Designing a minibinder against a bacterial acylphosphatase

The target is a bacterial acylphosphatase, a small enzyme that hydrolyzes acyl phosphates.

Target sequence: MKEIKCKVSGKVQMVMFRDFVQRKARSLGLRGTVENLEDGSLEAVAQGKVEDLETLIEHLHKGPFLARVLRVDVSWREPNEEFQGFKIIY

The binder is a helical protein of 87 residues.

Starting design: SKLDAIERELDRLNRAVDEGDREGERRALERIIRGAREAGMHSNADRLKDHADHVLPMLDEAKRMQLLKMAVVVFRERVAEARAAAQ

Predicted complex (target, then binder):
Amino acid sequence: MKEIKCKVSGKVQMVMFRDFVQRKARSLGLRGTVENLEDGSLEAVAQGKVEDLETLIEHLHKGPFLARVLRVDVSWREPNEEFQGFKIIY
Amino acid sequence: SKLDAIERELDRLNRAVDEGDREGERRALERIIRGAREAGMHSNADRLKDHADHVLPMLDEAKRMQLLKMAVVVFRERVAEARAAAQ
């Protein structure tokens, strides 16, 4: 069980990106959150198996159809606290 | 060319949306996705299919039409990028 914190930059707000992340993360059995940041980027925090987290990162690099992803910054860390499900933070 | 065929289907999709022709929308989307795969635009094809399968069905009519019109604009940009890359 590992955790990632991802910052996704580009045209990533107002393009259904948080919905996209939630759908993909849930299909992979991942727990965590996704939220828009004040600087126009998106932050996803996900917990699960390494191979599933790697698959989520691949999805983040692509994004939903309307998005244009320029950069995905990934930090790997040990989970301190388990999330319940995968939720969008508004 | 394959890219020209995609552009024609994008025009058809745009007209179908303006006319409220749901069957025309569906057929044009299917042809665009197929044409994109045949043109080697695999990521774009997969992403448009995801949009059509998981986003559009969950929206009310006005929002669905809005996001389809946005998708036409976005995909035209993706085709233009593909043309430039071939030069």

The site centers on a target loop running from Gly63 to Ala67, which presents the hydrophobic side chains of Phe65 and Leu66. Around it lie a second loop bearing Met14, Val15 and Met16, helical residues including Asp19, Arg23, Lys24 and Lys62, and the strand residues Lys11 and Arg68. Nothing here was measured in an experiment: all structures and effects on binding are computed predictions.

The starting binder meets this site with its third and fourth helices. Its Leu48, His51, Met70, Ala71, Val74 and Phe75 gather around the two hydrophobic loop residues, while Arg47 and Arg78 form hydrogen bonds to the target backbone. At the edges, binder Asp50 pairs with target Arg23 and Lys24, and binder Glu81 with target Arg68. Each mutant is made from the running best and compared with it, and its replacements are kept only if it does better.

The first mutant, N44D, is predicted to be harmful. Asn44, on the binder's third helix, only grazes target Phe65, and aspartate does the same. The contacts do not explain the loss, although a negative charge may be poorly suited to the edge of an aromatic ring.

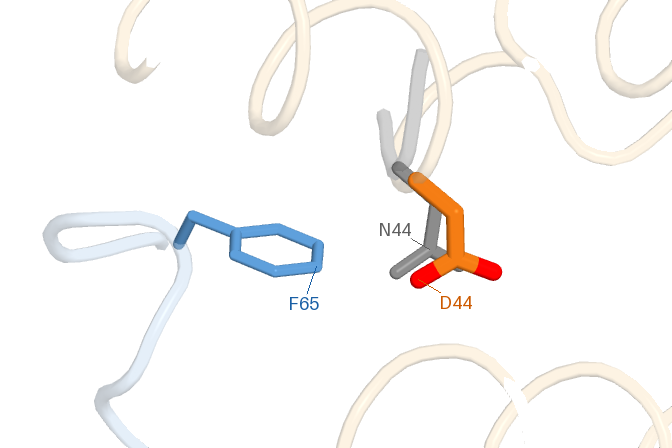
N44D beside target Phe65, with the old side chain in gray, the new one in orange and the target in blue, as in all the close-ups. Dashes in these pictures mark polar contacts in a single prediction; the text follows the consensus of the predictions, so the two can differ.

At the same position, N44L is predicted to be very harmful. Leucine rests against target Phe65 more fully than asparagine does, but binder Arg78 loses its hydrogen bond to the backbone of that residue. The added hydrophobic contact may come at the price of disturbing how the loop sits. The starting design remains the running best.

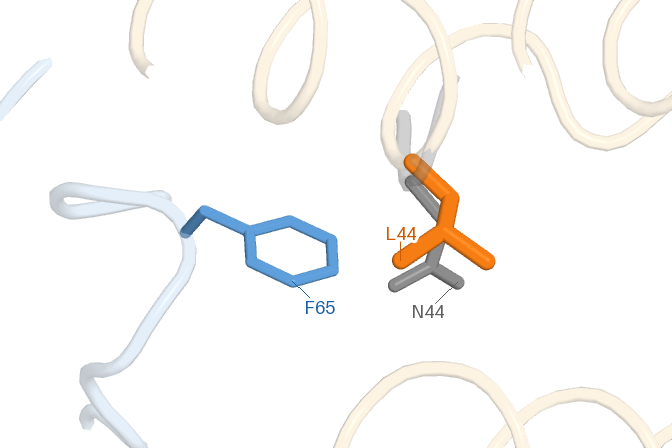
N44L with target Phe65.

On the fourth helix, M70R is predicted to be helpful. Methionine lies against target Leu66. Arginine preserves that contact and adds a hydrogen bond to the backbone of target Met14. Its hydrocarbon stem can stand in for a hydrophobic residue while its tip reaches a second loop, which probably accounts for the gain. This mutant becomes the running best.

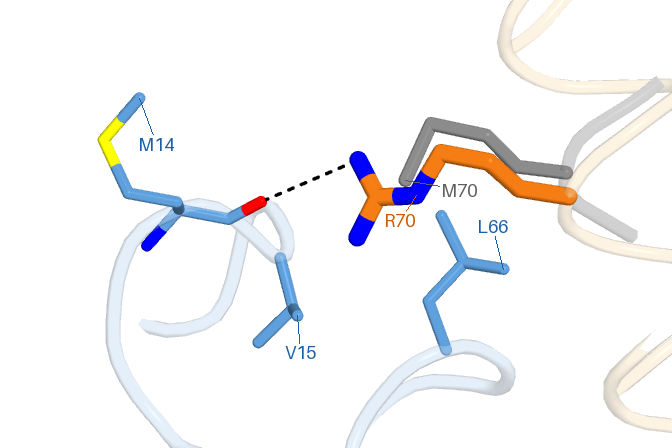
M70R with target Met14, Val15 and Leu66.

The prediction for R78F is that it is very harmful. Binder Arg78 lies near the like charge of target Arg68, but it also bonds to the backbone of Phe65 and Ala67. Phenylalanine removes the repulsion and contacts Phe65, yet its ring cannot supply those bonds. Elsewhere, binder Arg47 gains a bond to the Phe65 backbone and Arg70 loses its bond to Met14. The polar interactions given up appear to be worth more than the new packing.

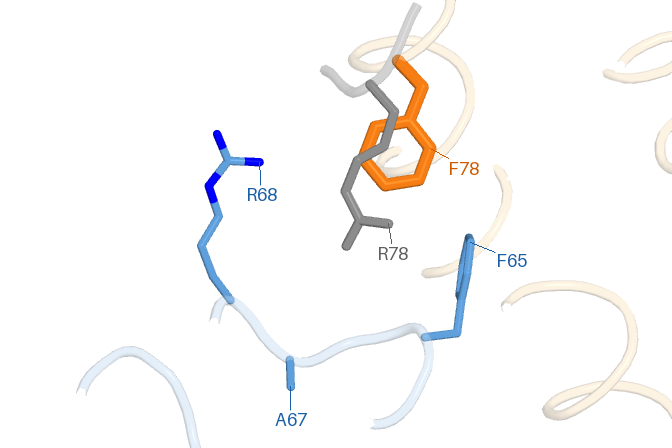
R78F with target Phe65, Ala67 and Arg68.

A mutant combining A71K, R78E and E81P on the fourth helix is predicted to be strongly harmful. No reliable binding arrangement emerges, so only the former contacts can guide an explanation. Lysine puts a long, charged side chain where alanine meets target Phe65, and glutamate cannot donate the backbone hydrogen bonds of Arg78. Proline removes the salt bridge to target Arg68 and tends to distort a helix. Any of these could be responsible.

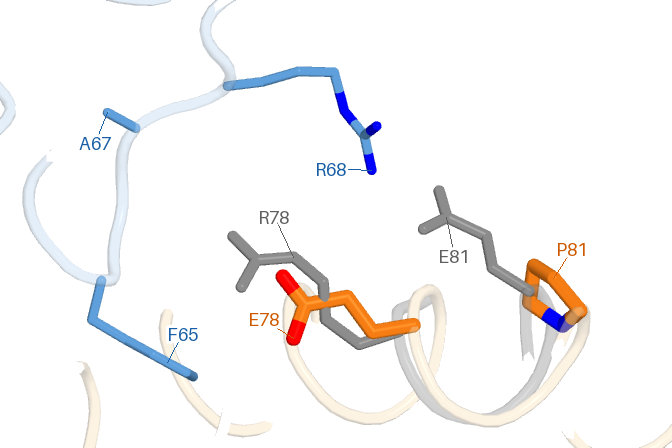
R78E and E81P, laid onto the earlier design's pose, with target Phe65, Ala67 and Arg68.

R47Y, on the third helix, is expected to be very harmful. Binder Arg47 bonds to the backbone of target Lys62, Gly63, Pro64 and Ala67, and also lies against Lys62 and Phe65. With tyrosine, the binder cannot be placed on the target with confidence. A hydroxyl on a rigid ring is probably a poor substitute for a guanidinium group, which can serve several carbonyl oxygens at once.

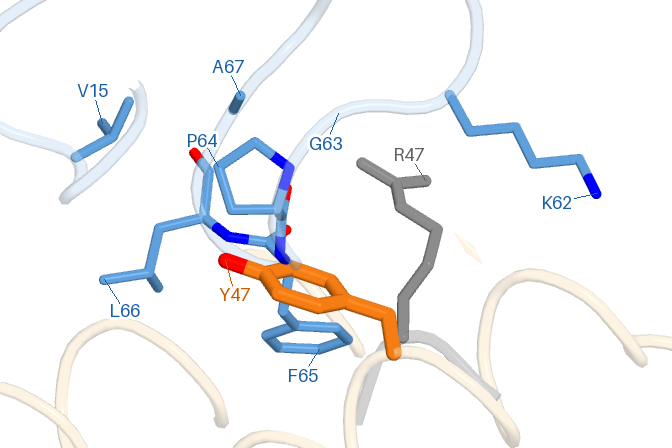
R47Y, laid onto the earlier design's pose, with target Val15 and the stretch from Lys62 to Ala67.

Nearby on that helix, S43A is predicted to be harmful. Neither serine nor alanine keeps a consistent contact with the target, so the interface offers no direct explanation. The serine may matter to the binder's own local structure.

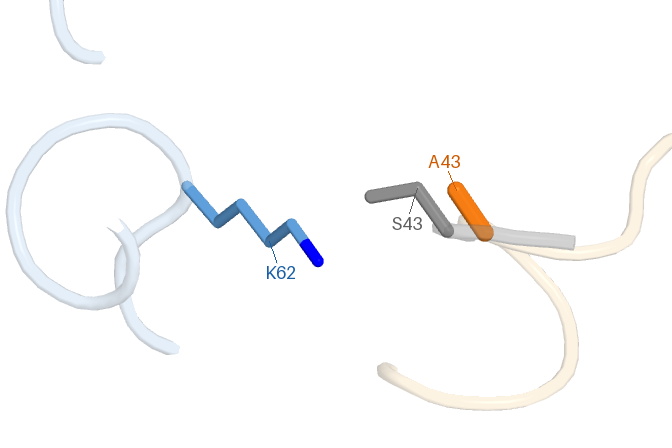
S43A with target Lys62.

Made together, H51F, H54D and V74M are predicted to be very harmful. In the running best, binder His51 and Val74 both touch target Phe65 and Leu66, and His54 leans on target Arg23. The mutant has no dependable bound structure. Methionine might crowd the loop, or aspartate might lose the packing that histidine provides, but the effects of the replacements cannot be separated.

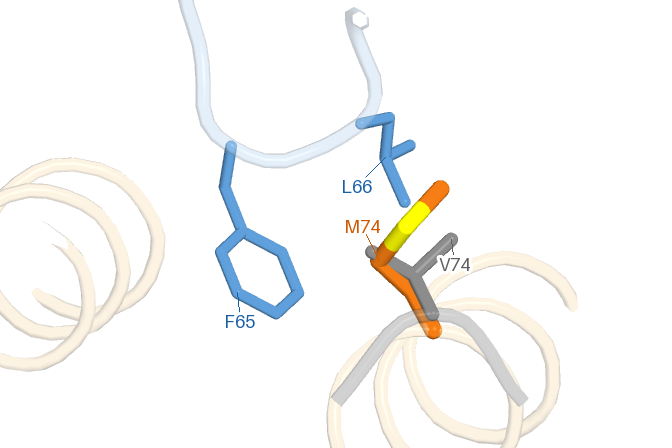
V74M with target Phe65 and Leu66.

R47H is also predicted to do great harm. As with tyrosine, the position of the binder becomes uncertain. Histidine can donate hydrogen bonds, but it is shorter than arginine and usually uncharged. Both results suggest that the backbone from target Lys62 to Ala67 calls for the reach and the multiple donors of arginine.

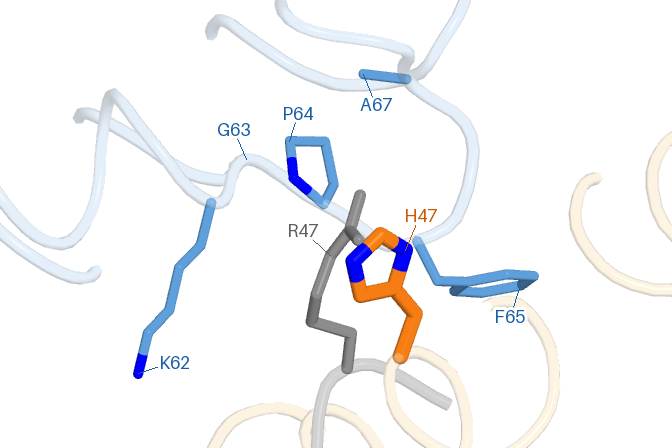
R47H with target Lys62, Gly63, Pro64, Phe65 and Ala67.

The replacement R70Y is predicted to be harmful. Tyrosine stays against target Leu66 and forms a hydrogen bond to target Lys11, but gives up the bond to the Met14 backbone. Hydrogen bonds are not interchangeable, and one to a flexible lysine may fix the binder less well than one to the main chain. Arg70 stays.

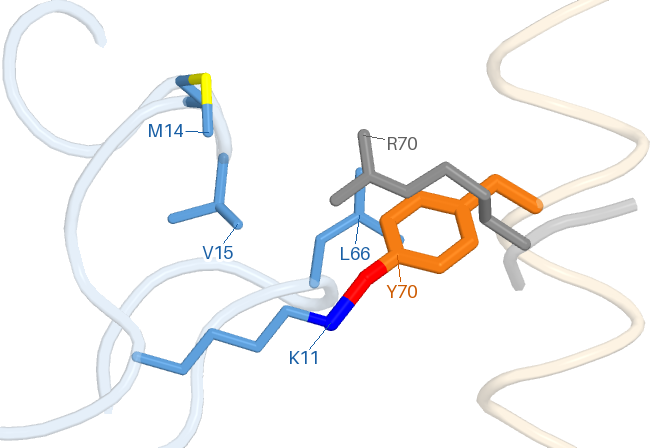
R70Y with target Lys11, Met14, Val15 and Leu66.

V74I adds just one carbon to the fourth helix and is predicted to be harmful. Isoleucine touches target Phe65 and Leu66 just as valine does, and the losses appear elsewhere. Binder Val55 leaves target Met16, Arg70 loses its bond to Met14, and Arg78 loses its bond to Ala67. This pattern suggests a tight fit, in which extra bulk at the center shifts the surrounding contacts.

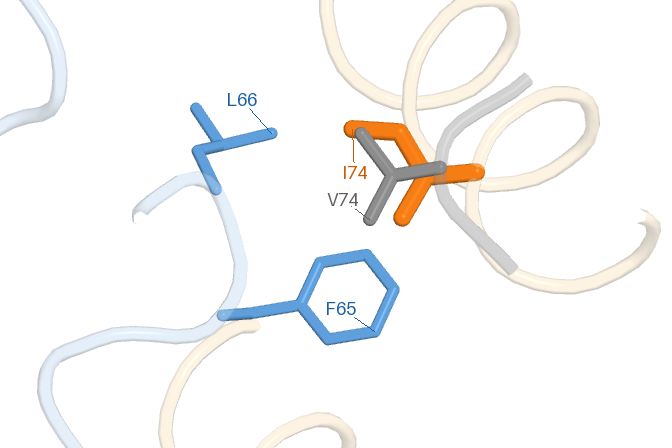
V74I with target Phe65 and Leu66.

For the mutant carrying R70D, A71L and E81N, the predicted effect is very harmful. Aspartate still touches target Leu66 but no longer bonds to Met14, and asparagine gives up the salt bridge to target Arg68. Leucine reaches both Phe65 and Leu66, where alanine reaches only Phe65. The neighbors adjust as well: binder Asn44, Arg47 and Arg78 gain interactions with Phe65, His51 leaves Leu66, and Arg78 is no longer close to Arg68. These gains apparently fail to repay the loss of polar contacts on either side of the loop, though no single replacement can be blamed.

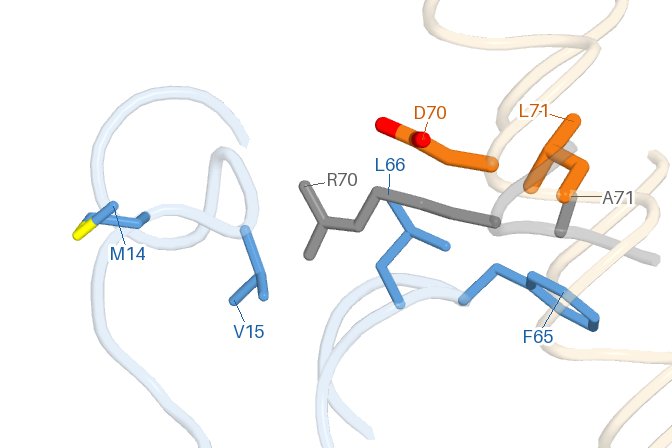
R70D and A71L with target Met14, Val15, Phe65 and Leu66.

The combination of N44T, H51F and M65K is predicted to be helpful. Threonine brushes target Phe65 as lightly as asparagine does, and binder position 65, on the fourth helix, has no lasting target contact as either methionine or lysine. Phe51 retains the contacts of histidine with target Phe65 and Leu66, and its less polar ring plausibly suits them better. The credit nevertheless belongs to the group. The gain comes even though binder Arg78 loses its backbone bonds to Phe65 and Ala67, so these are not indispensable. H51F was also part of an earlier harmful mutant, which shows how little a combination says about one member. All three replacements enter the running best.

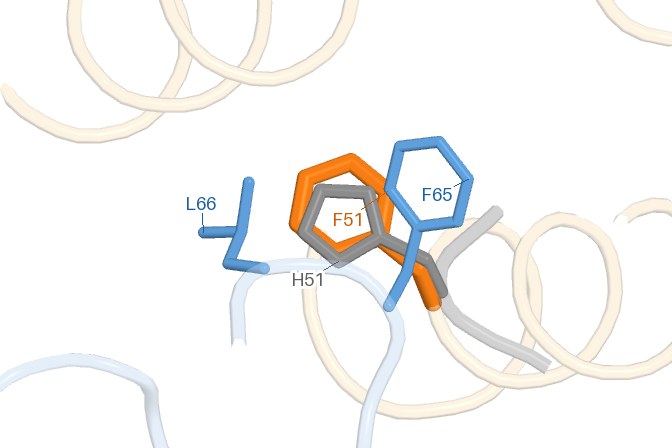
H51F with target Phe65 and Leu66.

In this new background, R78K is predicted to be harmful. The only notable interaction left to binder Arg78 is its closeness to the like charge of target Arg68, and lysine makes no regular contact with the target. The contacts therefore do not account for the loss, and removing an apparent repulsion is again not enough to improve the design.

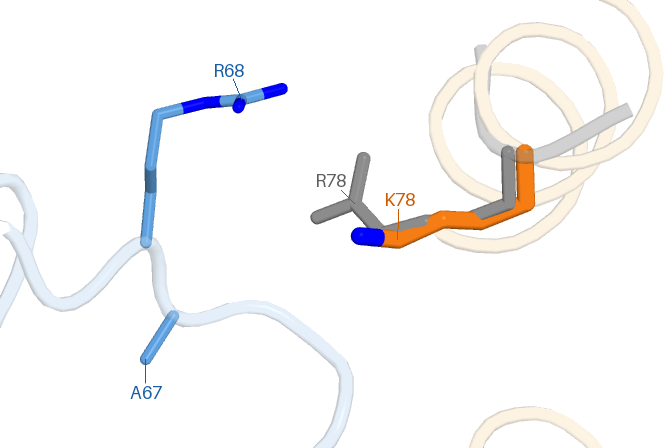
R78K with target Ala67 and Arg68.

A mutant with F51Q, H54W and A71Y is predicted to be harmless, with no clear gain either. Glutamine keeps the contact with target Phe65 but loses Leu66, which Tyr71 now reaches in addition to Phe65. Tryptophan spreads from target Arg23 to Asp19. Binder Leu67 picks up target Met16, and Val74 gains contact with Leu66. The larger rings may make up for what is lost at position 51, and show that aromatic residues can fit at 54 and 71 in this setting. The running best is unchanged.

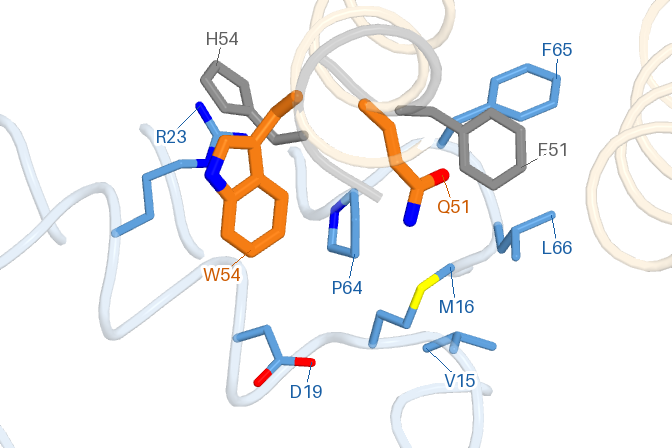
F51Q and H54W with target Val15, Met16, Asp19, Arg23, Pro64, Phe65 and Leu66.

When A71Y is joined instead by R70E and E81D, the result is predicted to be very harmful. The computed complex is too uncertain to read for new contacts. Glutamate cannot donate the bond that Arg70 makes to target Met14, and the shorter aspartate may struggle to reach target Arg68. Since Tyr71 was tolerated in the previous mutant, suspicion falls on the acidic replacements, although tyrosine may have needed the room freed by F51Q.

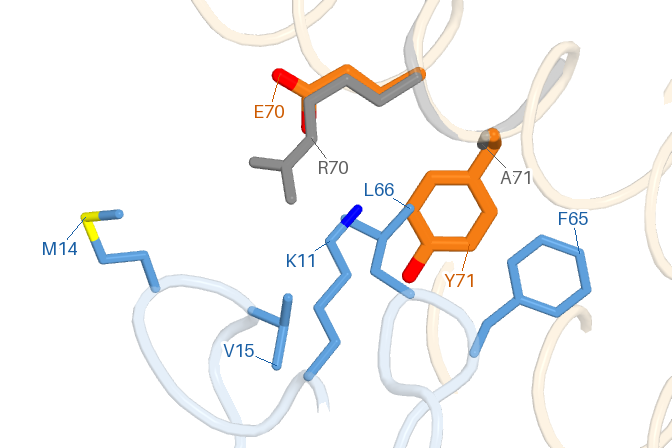
R70E and A71Y with target Lys11, Met14, Val15, Phe65 and Leu66.

F75M, on the fourth helix, is predicted to be helpful. Both side chains rest on target Phe65, so the contacts alone do not show why. Methionine is still hydrophobic but is slimmer and more flexible, and it may mold itself to the target ring more easily. The replacement is carried forward.

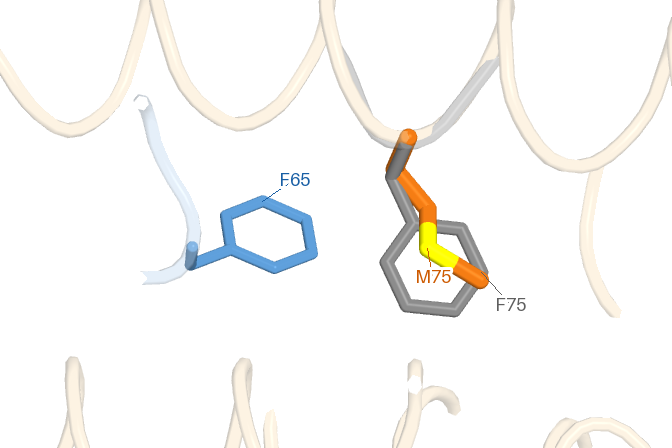
F75M with target Phe65.

R70V is predicted to be harmful. Valine keeps the contact with target Leu66 and ends the repulsion between binder Arg70 and nearby target Lys11, but it cannot bond to the Met14 backbone. Like the results with methionine and tyrosine, this suggests that the backbone bond is what sets arginine apart here.

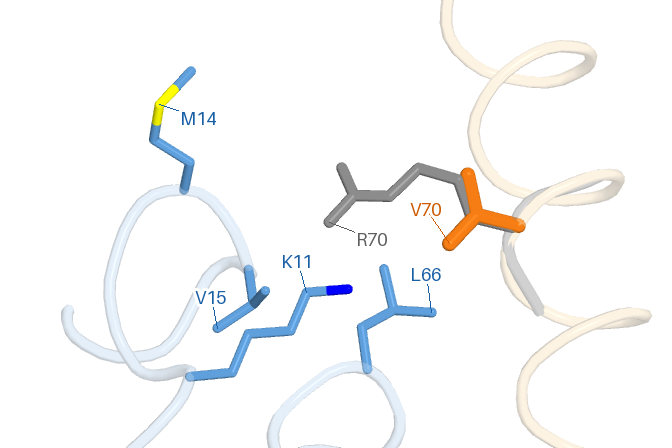
R70V with target Lys11, Met14, Val15 and Leu66.

Together, H54Q, L67I and R70D are predicted to be severely harmful. Gln54 stays against target Arg23, and Ile67 against target Leu66, as their predecessors do. Asp70, however, loses the bond to Met14 and scarcely reaches Leu66. That is the most visible change and the likeliest cause, although it is not tested alone. Every mutant with an acid at binder position 70 fares much worse, despite the positive charge of target Lys11 nearby.

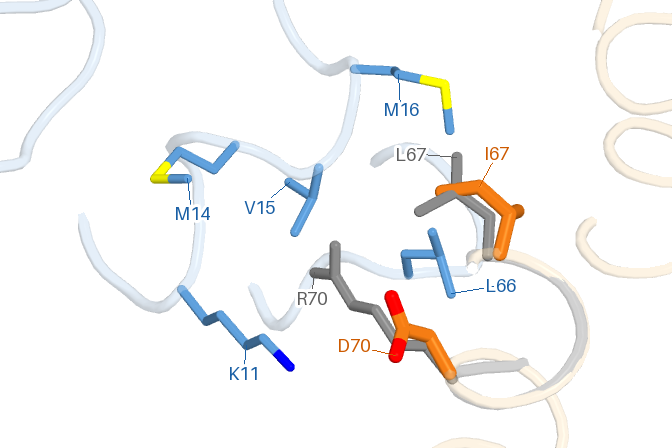
R70D and L67I with target Lys11, Met14, Val15, Met16 and Leu66.

The best design overall is the one produced by F75M, which carries N44T, H51F, M65K, M70R and F75M. It is predicted to be a large improvement on the start, and its interface is modeled with confidence.

Final design: SKLDAIERELDRLNRAVDEGDREGERRALERIIRGAREAGMHSTADRLKDFADHVLPMLDEAKRKQLLKRAVVVMRERVAEARAAAQ

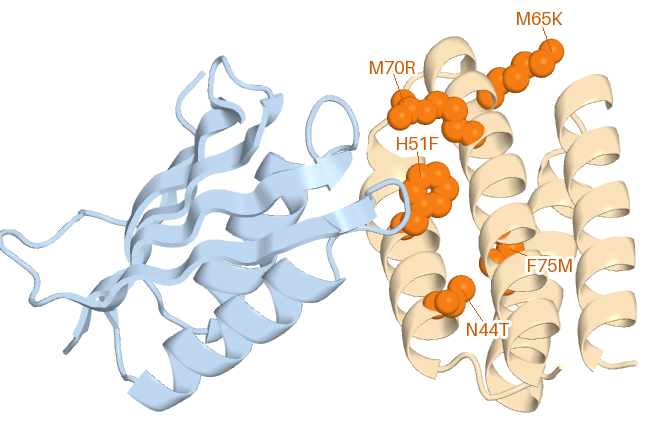
The whole final complex, with the target in pale blue, the binder in pale orange and the side chains that differ from the start as orange spheres.

The predictions favor a binder that encloses target Phe65 and Leu66 in a closely fitted hydrophobic surface. Binder Leu48, Phe51, Leu67, Ala71, Val74 and Met75 provide it, while Val55 and Met58 cover target Met16. Fit appears to count for more than size, since valine is preferred to isoleucine at 74 and methionine to phenylalanine at 75.

Around this core, the predictions favor arginine at binder position 47, to hold the target backbone between Lys62 and Ala67, and at 70, to lie on Leu66 and bond to the Met14 backbone. Arginine is also preferred at 78, although its role in the final design is unclear. The best design keeps salt bridges from binder Asp50 to target Arg23 and from binder Glu81 to target Arg68, though neither is tested in isolation, along with Ser43 and a small, neutral threonine at 44. The predictions argue against tyrosine or histidine at 47, aspartate or leucine at 44, and extra bulk at 74. They also discourage trading the binder's arginines for acids merely because the target has positive charges nearby.